The target is a DUF2059 domain-containing protein from an unclassified Paraglaciecola.

Target sequence: MKKVMLGLMLLTCSLASQAQPAKEDSVKELMNISGAEQMGTMMMNQMIPALKQAIPEASEEFWQDVMVSMDMKDLMNNIIPVYQKNLSEVDIQAILAFYKTPSGQKLLASQPAIMQESMQIGQQWGQRVFQEVMQKHAKLKAEKAN

Starting minibinder sequence: EEEEEEEEDKEERLEQYMQIAQPELDEMIEEIREYRKKLKEEGDPNLLPKLPAAALRFIARFVSLYIKMVFGL

Folding the sequences together gives this model.
Amino acid sequence: MKKVMLGLMLLTCSLASQAQPAKEDSVKELMNISGAEQMGTMMMNQMIPALKQAIPEASEEFWQDVMVSMDMKDLMNNIIPVYQKNLSEVDIQAILAFYKTPSGQKLLASQPAIMQESMQIGQQWGQRVFQEVMQKHAKLKAEKAN
Amino acid sequence: EEEEEEEEDKEERLEQYMQIAQPELDEMIEEIREYRKKLKEEGDPNLLPKLPAAALRFIARFVSLYIKMVFGL
């Protein structure tokens, strides 16, 4: 009885553990929903002109070499194995299914605002901590001198 | 139609991410401008190779920012 129960538990666990590795196309779909490639292209298109104007001494040939070498599709392809190493196909499909729900759509749409507001709170919190520590240090130093 | 609406929502989301990244980009650009100004004031004879090299290092830092933002790290 115990050995049969343990064997069944191991078989059930093995079937779950033997879930197929994430398929390349499934990872690409996940990255496409997040807009990773488009975001990379947008950031590059903002960054390169700004850099070019900031350092006019760099040649046009240099900037052409940079633009040709910065292949965001290649970067995405290099990231795919990282997903496959850490997530199974079942995991990716569950995440994709979640993103297609109303809550998943809401989260995707809200992520930038959550990030921005959280960063502002963190910055303000750090400024308060810094000011409080500096005020206490200055007060302690003044009391010692007196 | 539904697919077209999802693509428009994605574009708006990406623009919001770009707005979050813009102050960081501006700060990095200002660092480059200050570095260039320093090299010119000092009359550094290696200015021409140093500025493209600084741009490459800056690009690497900006790609790291992109990875953190997009992949949630």

All structures and changes in binding described here are computed predictions, not laboratory measurements.

## Variant 1: Q16Y

Q16, in the binder's first helix, rests against target P112. With Q16Y, the design ranks lower than the starting sequence, which remains the reference, meaning the best design so far. The tyrosine keeps P112 and adds a contact with target A113 and a hydrogen bond to target Q116, while binder I20 loses target M119. The larger ring may disturb the neighbouring packing enough to outweigh its own gains.

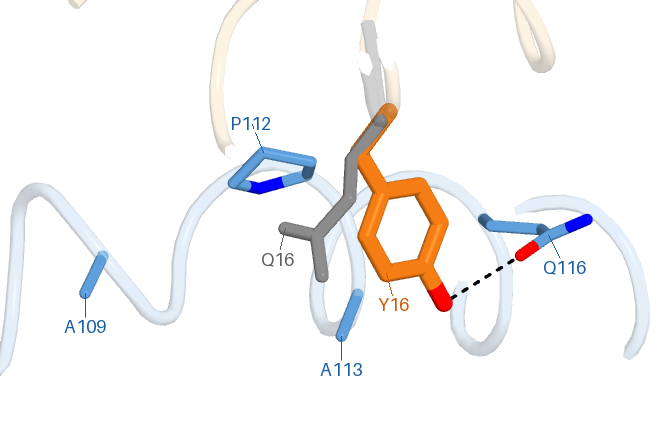
Q16Y beside target P112, A113 and Q116, with the old side chain in gray, the new one in orange and target residues in blue. Here and below, any dashes link polar atoms that lie close in one sampled model; the text follows the consensus of the predictions, so the two can differ.

## Variant 2: Q16I+M18Y+L51R

This variant alters both binder helices. In the first, Q16 touches target P112 and M18 lies against target M42, M43 and Q46; in the second, L51 meets target I55 and E57. Q16I+M18Y+L51R comes out far behind in the prediction and is dropped. The binder cannot be placed reliably on the target. Disruption of the nonpolar packing at M18 or L51 is plausible, but no single substitution can be blamed.

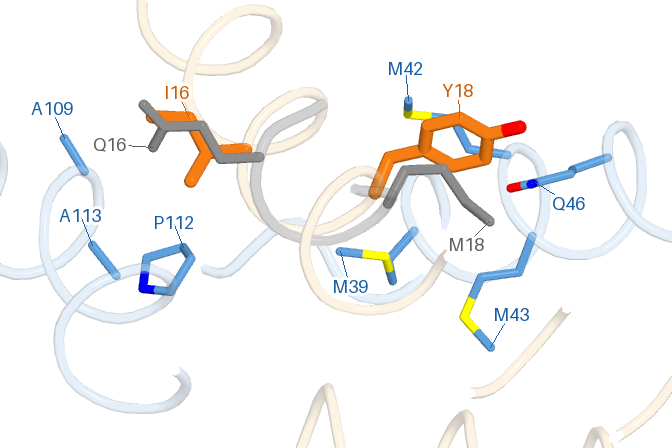
M18Y and Q16I, with target M39, M42, M43, Q46 and P112.

## Variant 3: A55K

A55K puts a long, charged side chain in the second helix, where a small alanine sits against target F62. The variant ranks far lower, and alanine stays. No dependable bound arrangement emerges, so the explanation rests on the reference structure, where lysine would probably find too little room and no partner for its charge.

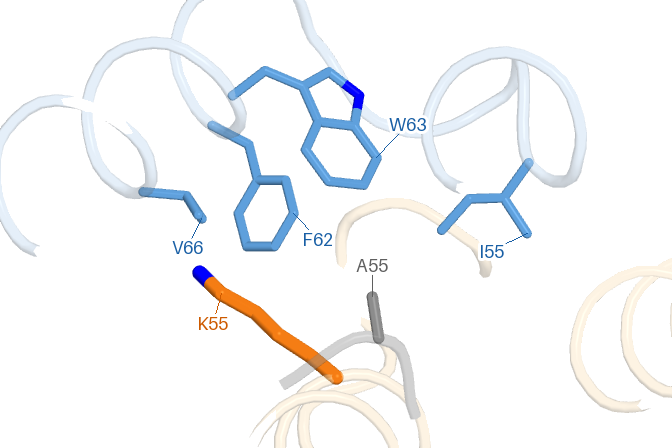
A55K overlaid on the reference pose, near target I55, F62, W63 and V66.

## Variant 4: I20L

Binder I20, in the first helix, contacts target P112, M115, Q116 and M119. Exchanging it for its isomer leucine leaves the ranking essentially unchanged, and the reference stands. Leucine retains only M115 and Q116, while binder I32 and R33 pick up target I55 and A54, respectively. The site seems to tolerate some variation in the shape of an aliphatic side chain.

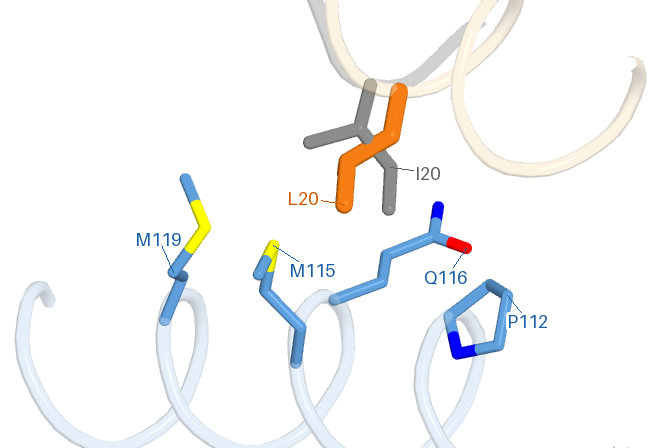
I20L among target P112, M115, Q116 and M119.

## Variant 5: Y66H

Y66, in the binder's second helix, occupies a pocket lined by target A36, M39, G40, M43, M72, L75 and M76, and hydrogen-bonds to the A36 backbone. Y66H is expected to hurt binding and is not kept. Histidine reaches only A36, M43 and M76 and lacks the hydrogen bond. Its smaller, more polar ring probably fills this methionine-rich hollow poorly.

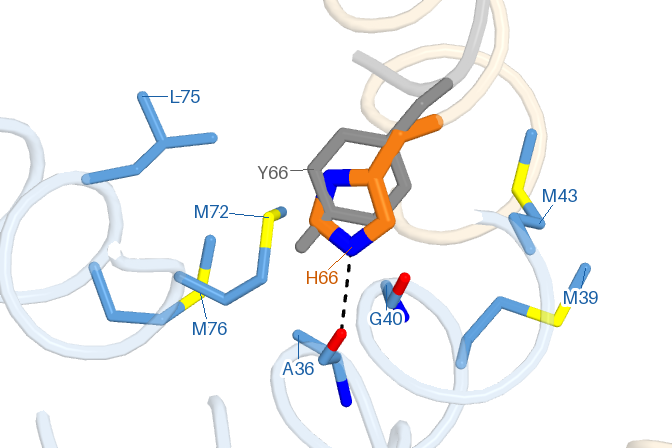
Y66H with target A36, M39, G40, M43, M72, L75 and M76.

## Variant 6: L48Y

Near the start of the second helix, binder L48 lies against target E57. L48Y comes out level with the reference and is not adopted. The tyrosine touches the same glutamate and nothing else on the target, which suggests that a larger aromatic surface has little to gain here.

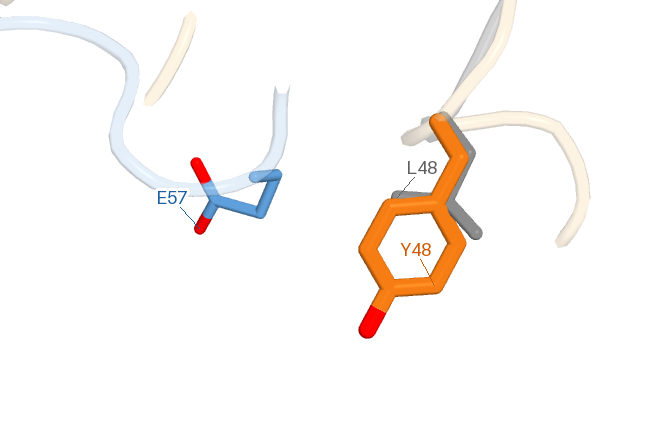
L48Y next to target E57.

## Variant 7: V70R

V70R replaces a valine late in the second helix that contacts target A36 and M39. The design ranks lower, so valine is retained. Arginine gives up both contacts and instead hydrogen-bonds to target S34, while binder Y66 loses target L75. The new polar bonds apparently do not repay the loss of nonpolar packing at the pocket's edge.

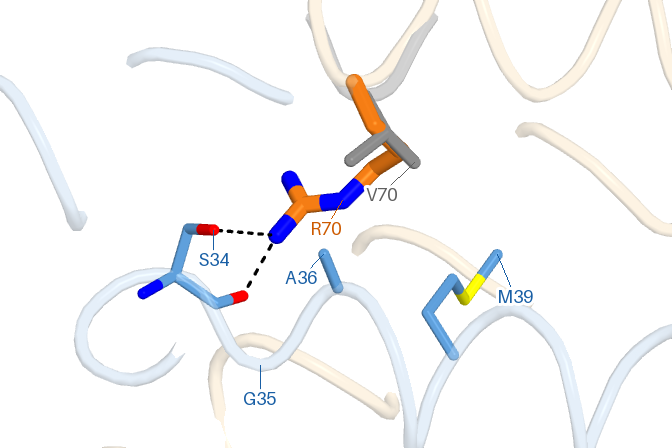
V70R with target S34, G35, A36 and M39.

## Variant 8: L25A

Binder L25, in the first helix, touches target Q46 and M47. Shortening it to alanine makes no appreciable difference to the prediction, and the reference is unchanged. Alanine still reaches M47, and binder A55 gains target L51. In this background the bulk of leucine seems dispensable, perhaps because small adjustments elsewhere compensate.

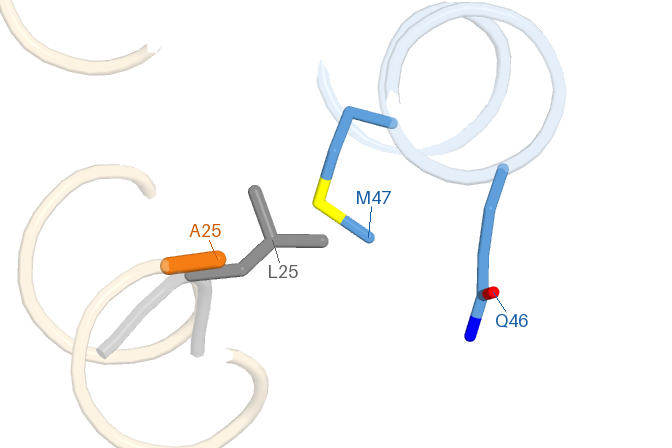
L25A beside target Q46 and M47.

## Variant 9: F62Y

F62Y adds a hydroxyl to the binder's own F62, a second-helix residue that lies against target M43 and M47. This variant ranks higher and becomes the reference. The tyrosine keeps both methionines, adds target M44 and forms a hydrogen bond to target Q46. Elsewhere, binder I32 gains target L51 and I55. The likely advantage is that the ring preserves its nonpolar packing while the hydroxyl finds a polar partner among the methionines.

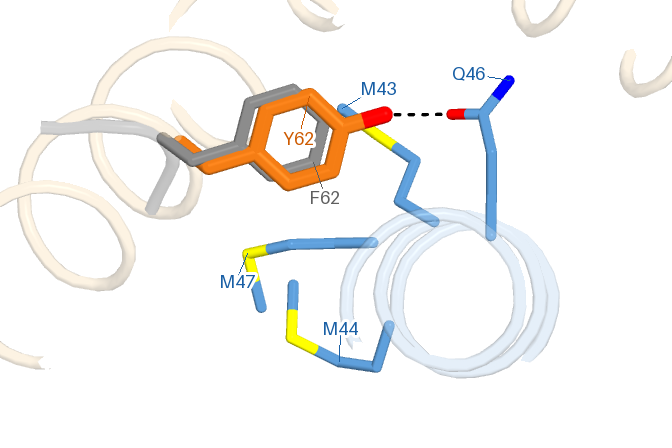
Binder F62Y with target M43, M44, Q46 and M47.

## Variant 10: Y66F

Y66F removes the hydroxyl from the binder tyrosine that fills the methionine-rich pocket and bonds to the backbone of target A36. The two designs rank about equally, and the reference keeps tyrosine. Phenylalanine loses the hydrogen bond but preserves all the packing. Read alongside Y66H, this suggests that the large nonpolar ring matters more than the bond.

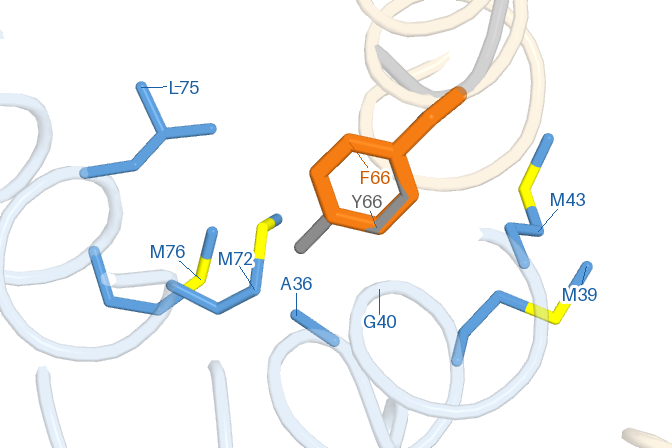
Y66F among target A36, M39, G40, M43, M72, L75 and M76.

## Variant 11: K10P

Early in the first helix, binder K10 hydrogen-bonds to the backbone of target N32. K10P is expected neither to help nor to hurt, and is not carried forward. Proline makes no lasting contact with the target, but binder E8 now meets target Q105 and L108. Those contacts may offset the loss, and proline is generally easier to accommodate near the start of a helix than in its middle.

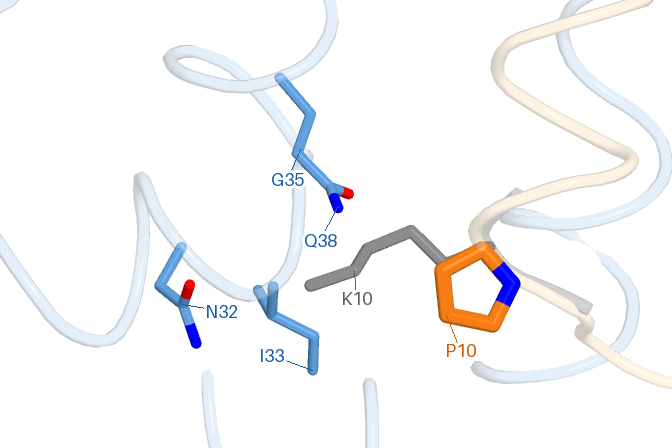
K10P near target N32, I33, G35 and Q38.

## Variant 12: R36L

Binder R36, late in the first helix, runs along target I55, P56 and E57 and forms a salt bridge with E57. R36L falls far behind in the prediction and is discarded. The resulting complex is too uncertain for its contacts to be read. Leucine has neither the reach nor the charge of arginine, so the substitution probably removes an anchor on this target loop.

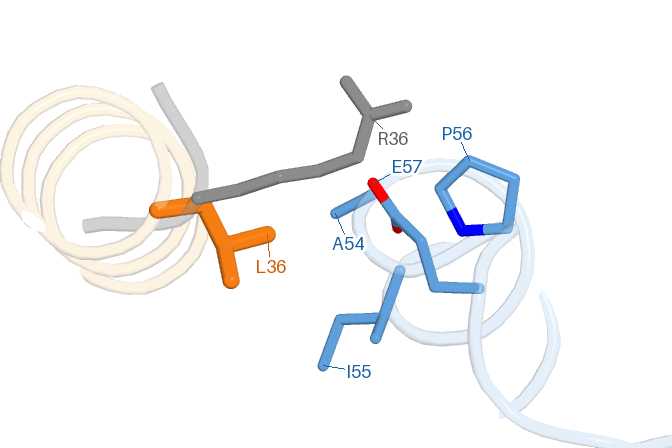
R36L with target A54, I55, P56 and E57.

## Variant 13: L25I

L25I moves the branch point of the first-helix leucine that touches target Q46 and M47. The variant ranks far lower, and leucine stays. Isoleucine has no stable target contact, binder Y62 loses its hydrogen bond to target Q46, and binder I32 loses target L51. Since alanine is tolerated here, lost bulk is an unlikely explanation by itself; branching close to the backbone may instead distort the local packing. The comparison is imperfect, however, because the alanine variant lacks F62Y.

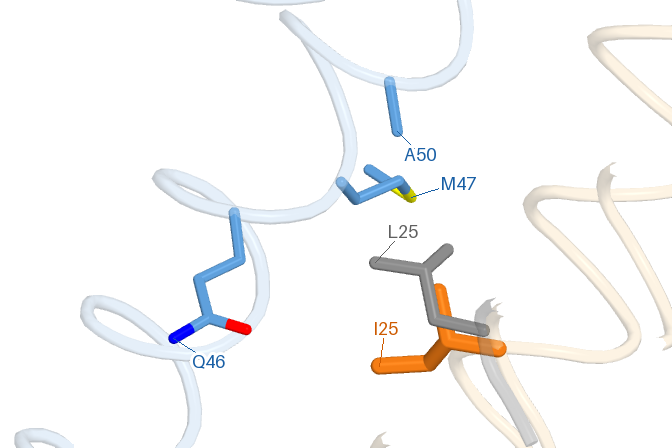
L25I beside target Q46, M47 and A50.

## Variant 14: L48K

L48K places a positive charge in the second helix, where leucine touches target E57. The substitution is expected to help, and it joins F62Y in the reference. The lysine itself holds no persistent contact with the target, although binder I29 gains target A54 and binder F58 gains target M47 and L51. The contacts do not fully explain the result. Unlike leucine or tyrosine, lysine may offer a general attraction to the acidic loop without forming a fixed salt bridge.

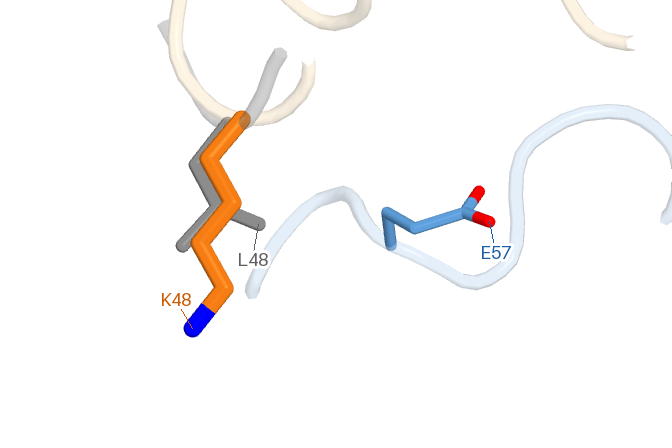
L48K with target E57.

## Variant 15: Y17K+L47A+Y66F

In the first helix, binder Y17 contacts target M39, P112 and M115; in the second, binder L47 touches target E57 and binder Y66 fills its pocket. Together, Y17K+L47A+Y66F rank far lower than the reference, and none is kept. K17 retains M39 and P112 but loses M115, A47 no longer reaches the target consistently, and F66 stays in the pocket without the hydrogen bond. Because Y66F alone is neutral in an earlier background, suspicion falls on the other two substitutions, whose effects cannot be separated.

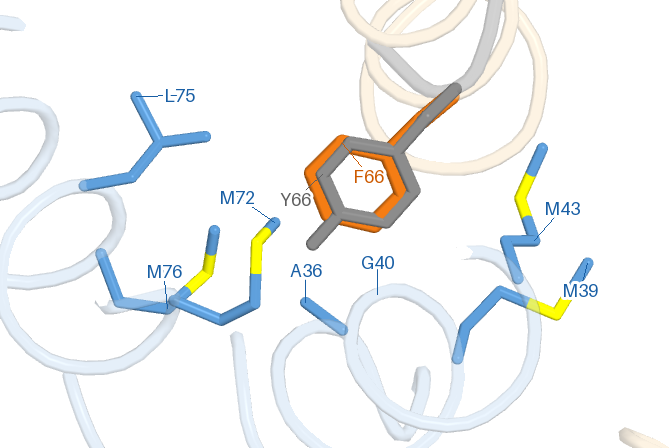
The Y66F substitution of this variant, with target A36, M39, G40, M43, M72, L75 and M76.

## Variant 16: S64A

S64 lies in the binder's second helix and has no sustained contact with the target. S64A ranks on a par with the reference, which keeps serine. Alanine does not engage the target either, and its greater tendency to form helices brings no evident benefit.

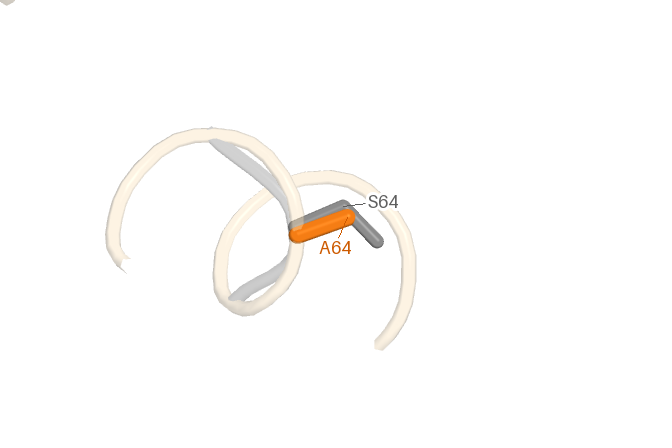
S64A, with no target residue close enough to be drawn.

## Variant 17: D9V+P52E+L73S

Binder D9, in the first helix, and L73, at the C-terminus, have no regular partners on the target, whereas P52, in the second helix, lies against target A58 and F62. D9V+P52E+L73S comes out ahead in the prediction, and all three substitutions enter the reference. E52 keeps the contacts of the proline and adds a hydrogen bond to the backbone of target S59. V9 and S73 only graze target A109 and Q111, respectively. The new bond is a plausible contributor, but no variant isolates it from the changes near the two ends of the chain.

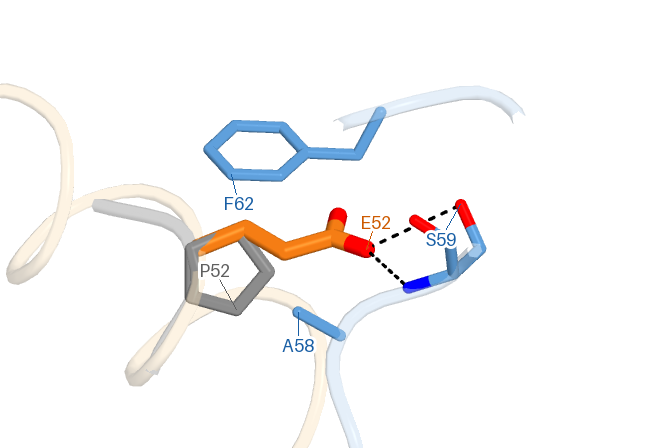
P52E beside target A58, S59 and F62.

## Variant 18: L47I+Y66K+F71W

These substitutions all lie in the binder's second helix, where L47 touches target E57, Y66 occupies the methionine-rich pocket, and F71 contacts target M31, A36, M76, I79 and Y83. L47I+Y66K+F71W ranks lower, leaving the reference in place. I47 only brushes E57, K66 keeps just target M43, and W71 loses M76. Replacing the pocket's ring with a charged chain is the most likely cost, in keeping with Y66H, although the other substitutions may contribute.

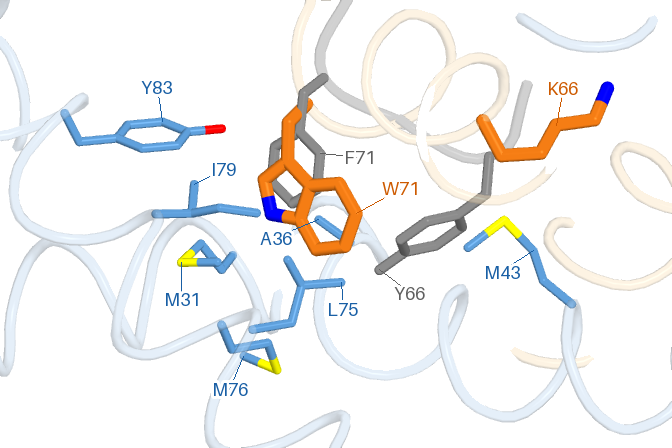
F71W and Y66K with target M31, A36, M43, L75, M76, I79 and Y83.

## The resulting design

The best design overall is variant 17, which carries D9V+L48K+P52E+F62Y+L73S. It ranks far higher than the starting design, and its interface is predicted with confidence.

Final sequence: EEEEEEEEVKEERLEQYMQIAQPELDEMIEEIREYRKKLKEEGDPNLKPKLEAAALRFIARYVSLYIKMVFGS

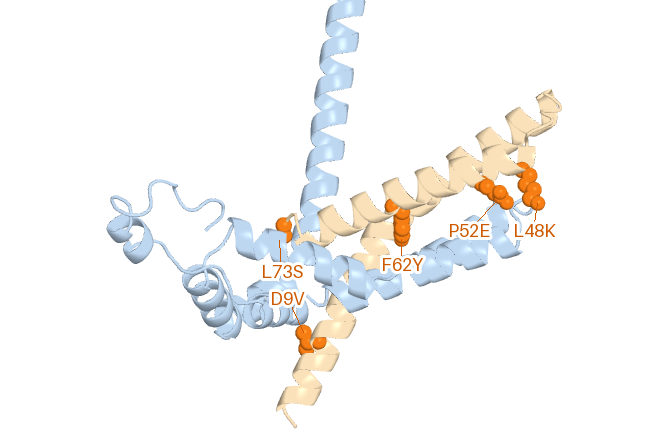
The whole final complex, with the target in pale blue, the binder in pale orange and the side chains that differ from the start as orange spheres.

Against this target, the predictions favor a binder that covers the methionine-rich surface with aromatic and aliphatic side chains. Binder position 66 suits tyrosine or phenylalanine, while position 62 prefers tyrosine, which can both lie against methionines and bond to target Q46. Binder Y17, M18, F58, I59, V70 and F71 extend this nonpolar face, although only V70 among them is varied alone. A small alanine serves at binder position 55, opposite target F62.

Along the target loop around E57, the predictions favor charged residues on the binder: arginine at 36 for the salt bridge, and lysine at 48. Glutamate at 52 is also favored, though only as tested with D9V and L73S.

The predictions argue against placing charged or more polar side chains at binder positions 55, 66 and 70, replacing R36 with leucine, and introducing isoleucine at 25. Extra hydrogen bonds, as in Q16Y and V70R, are not enough in themselves; they appear to help only when the surrounding nonpolar packing is largely preserved.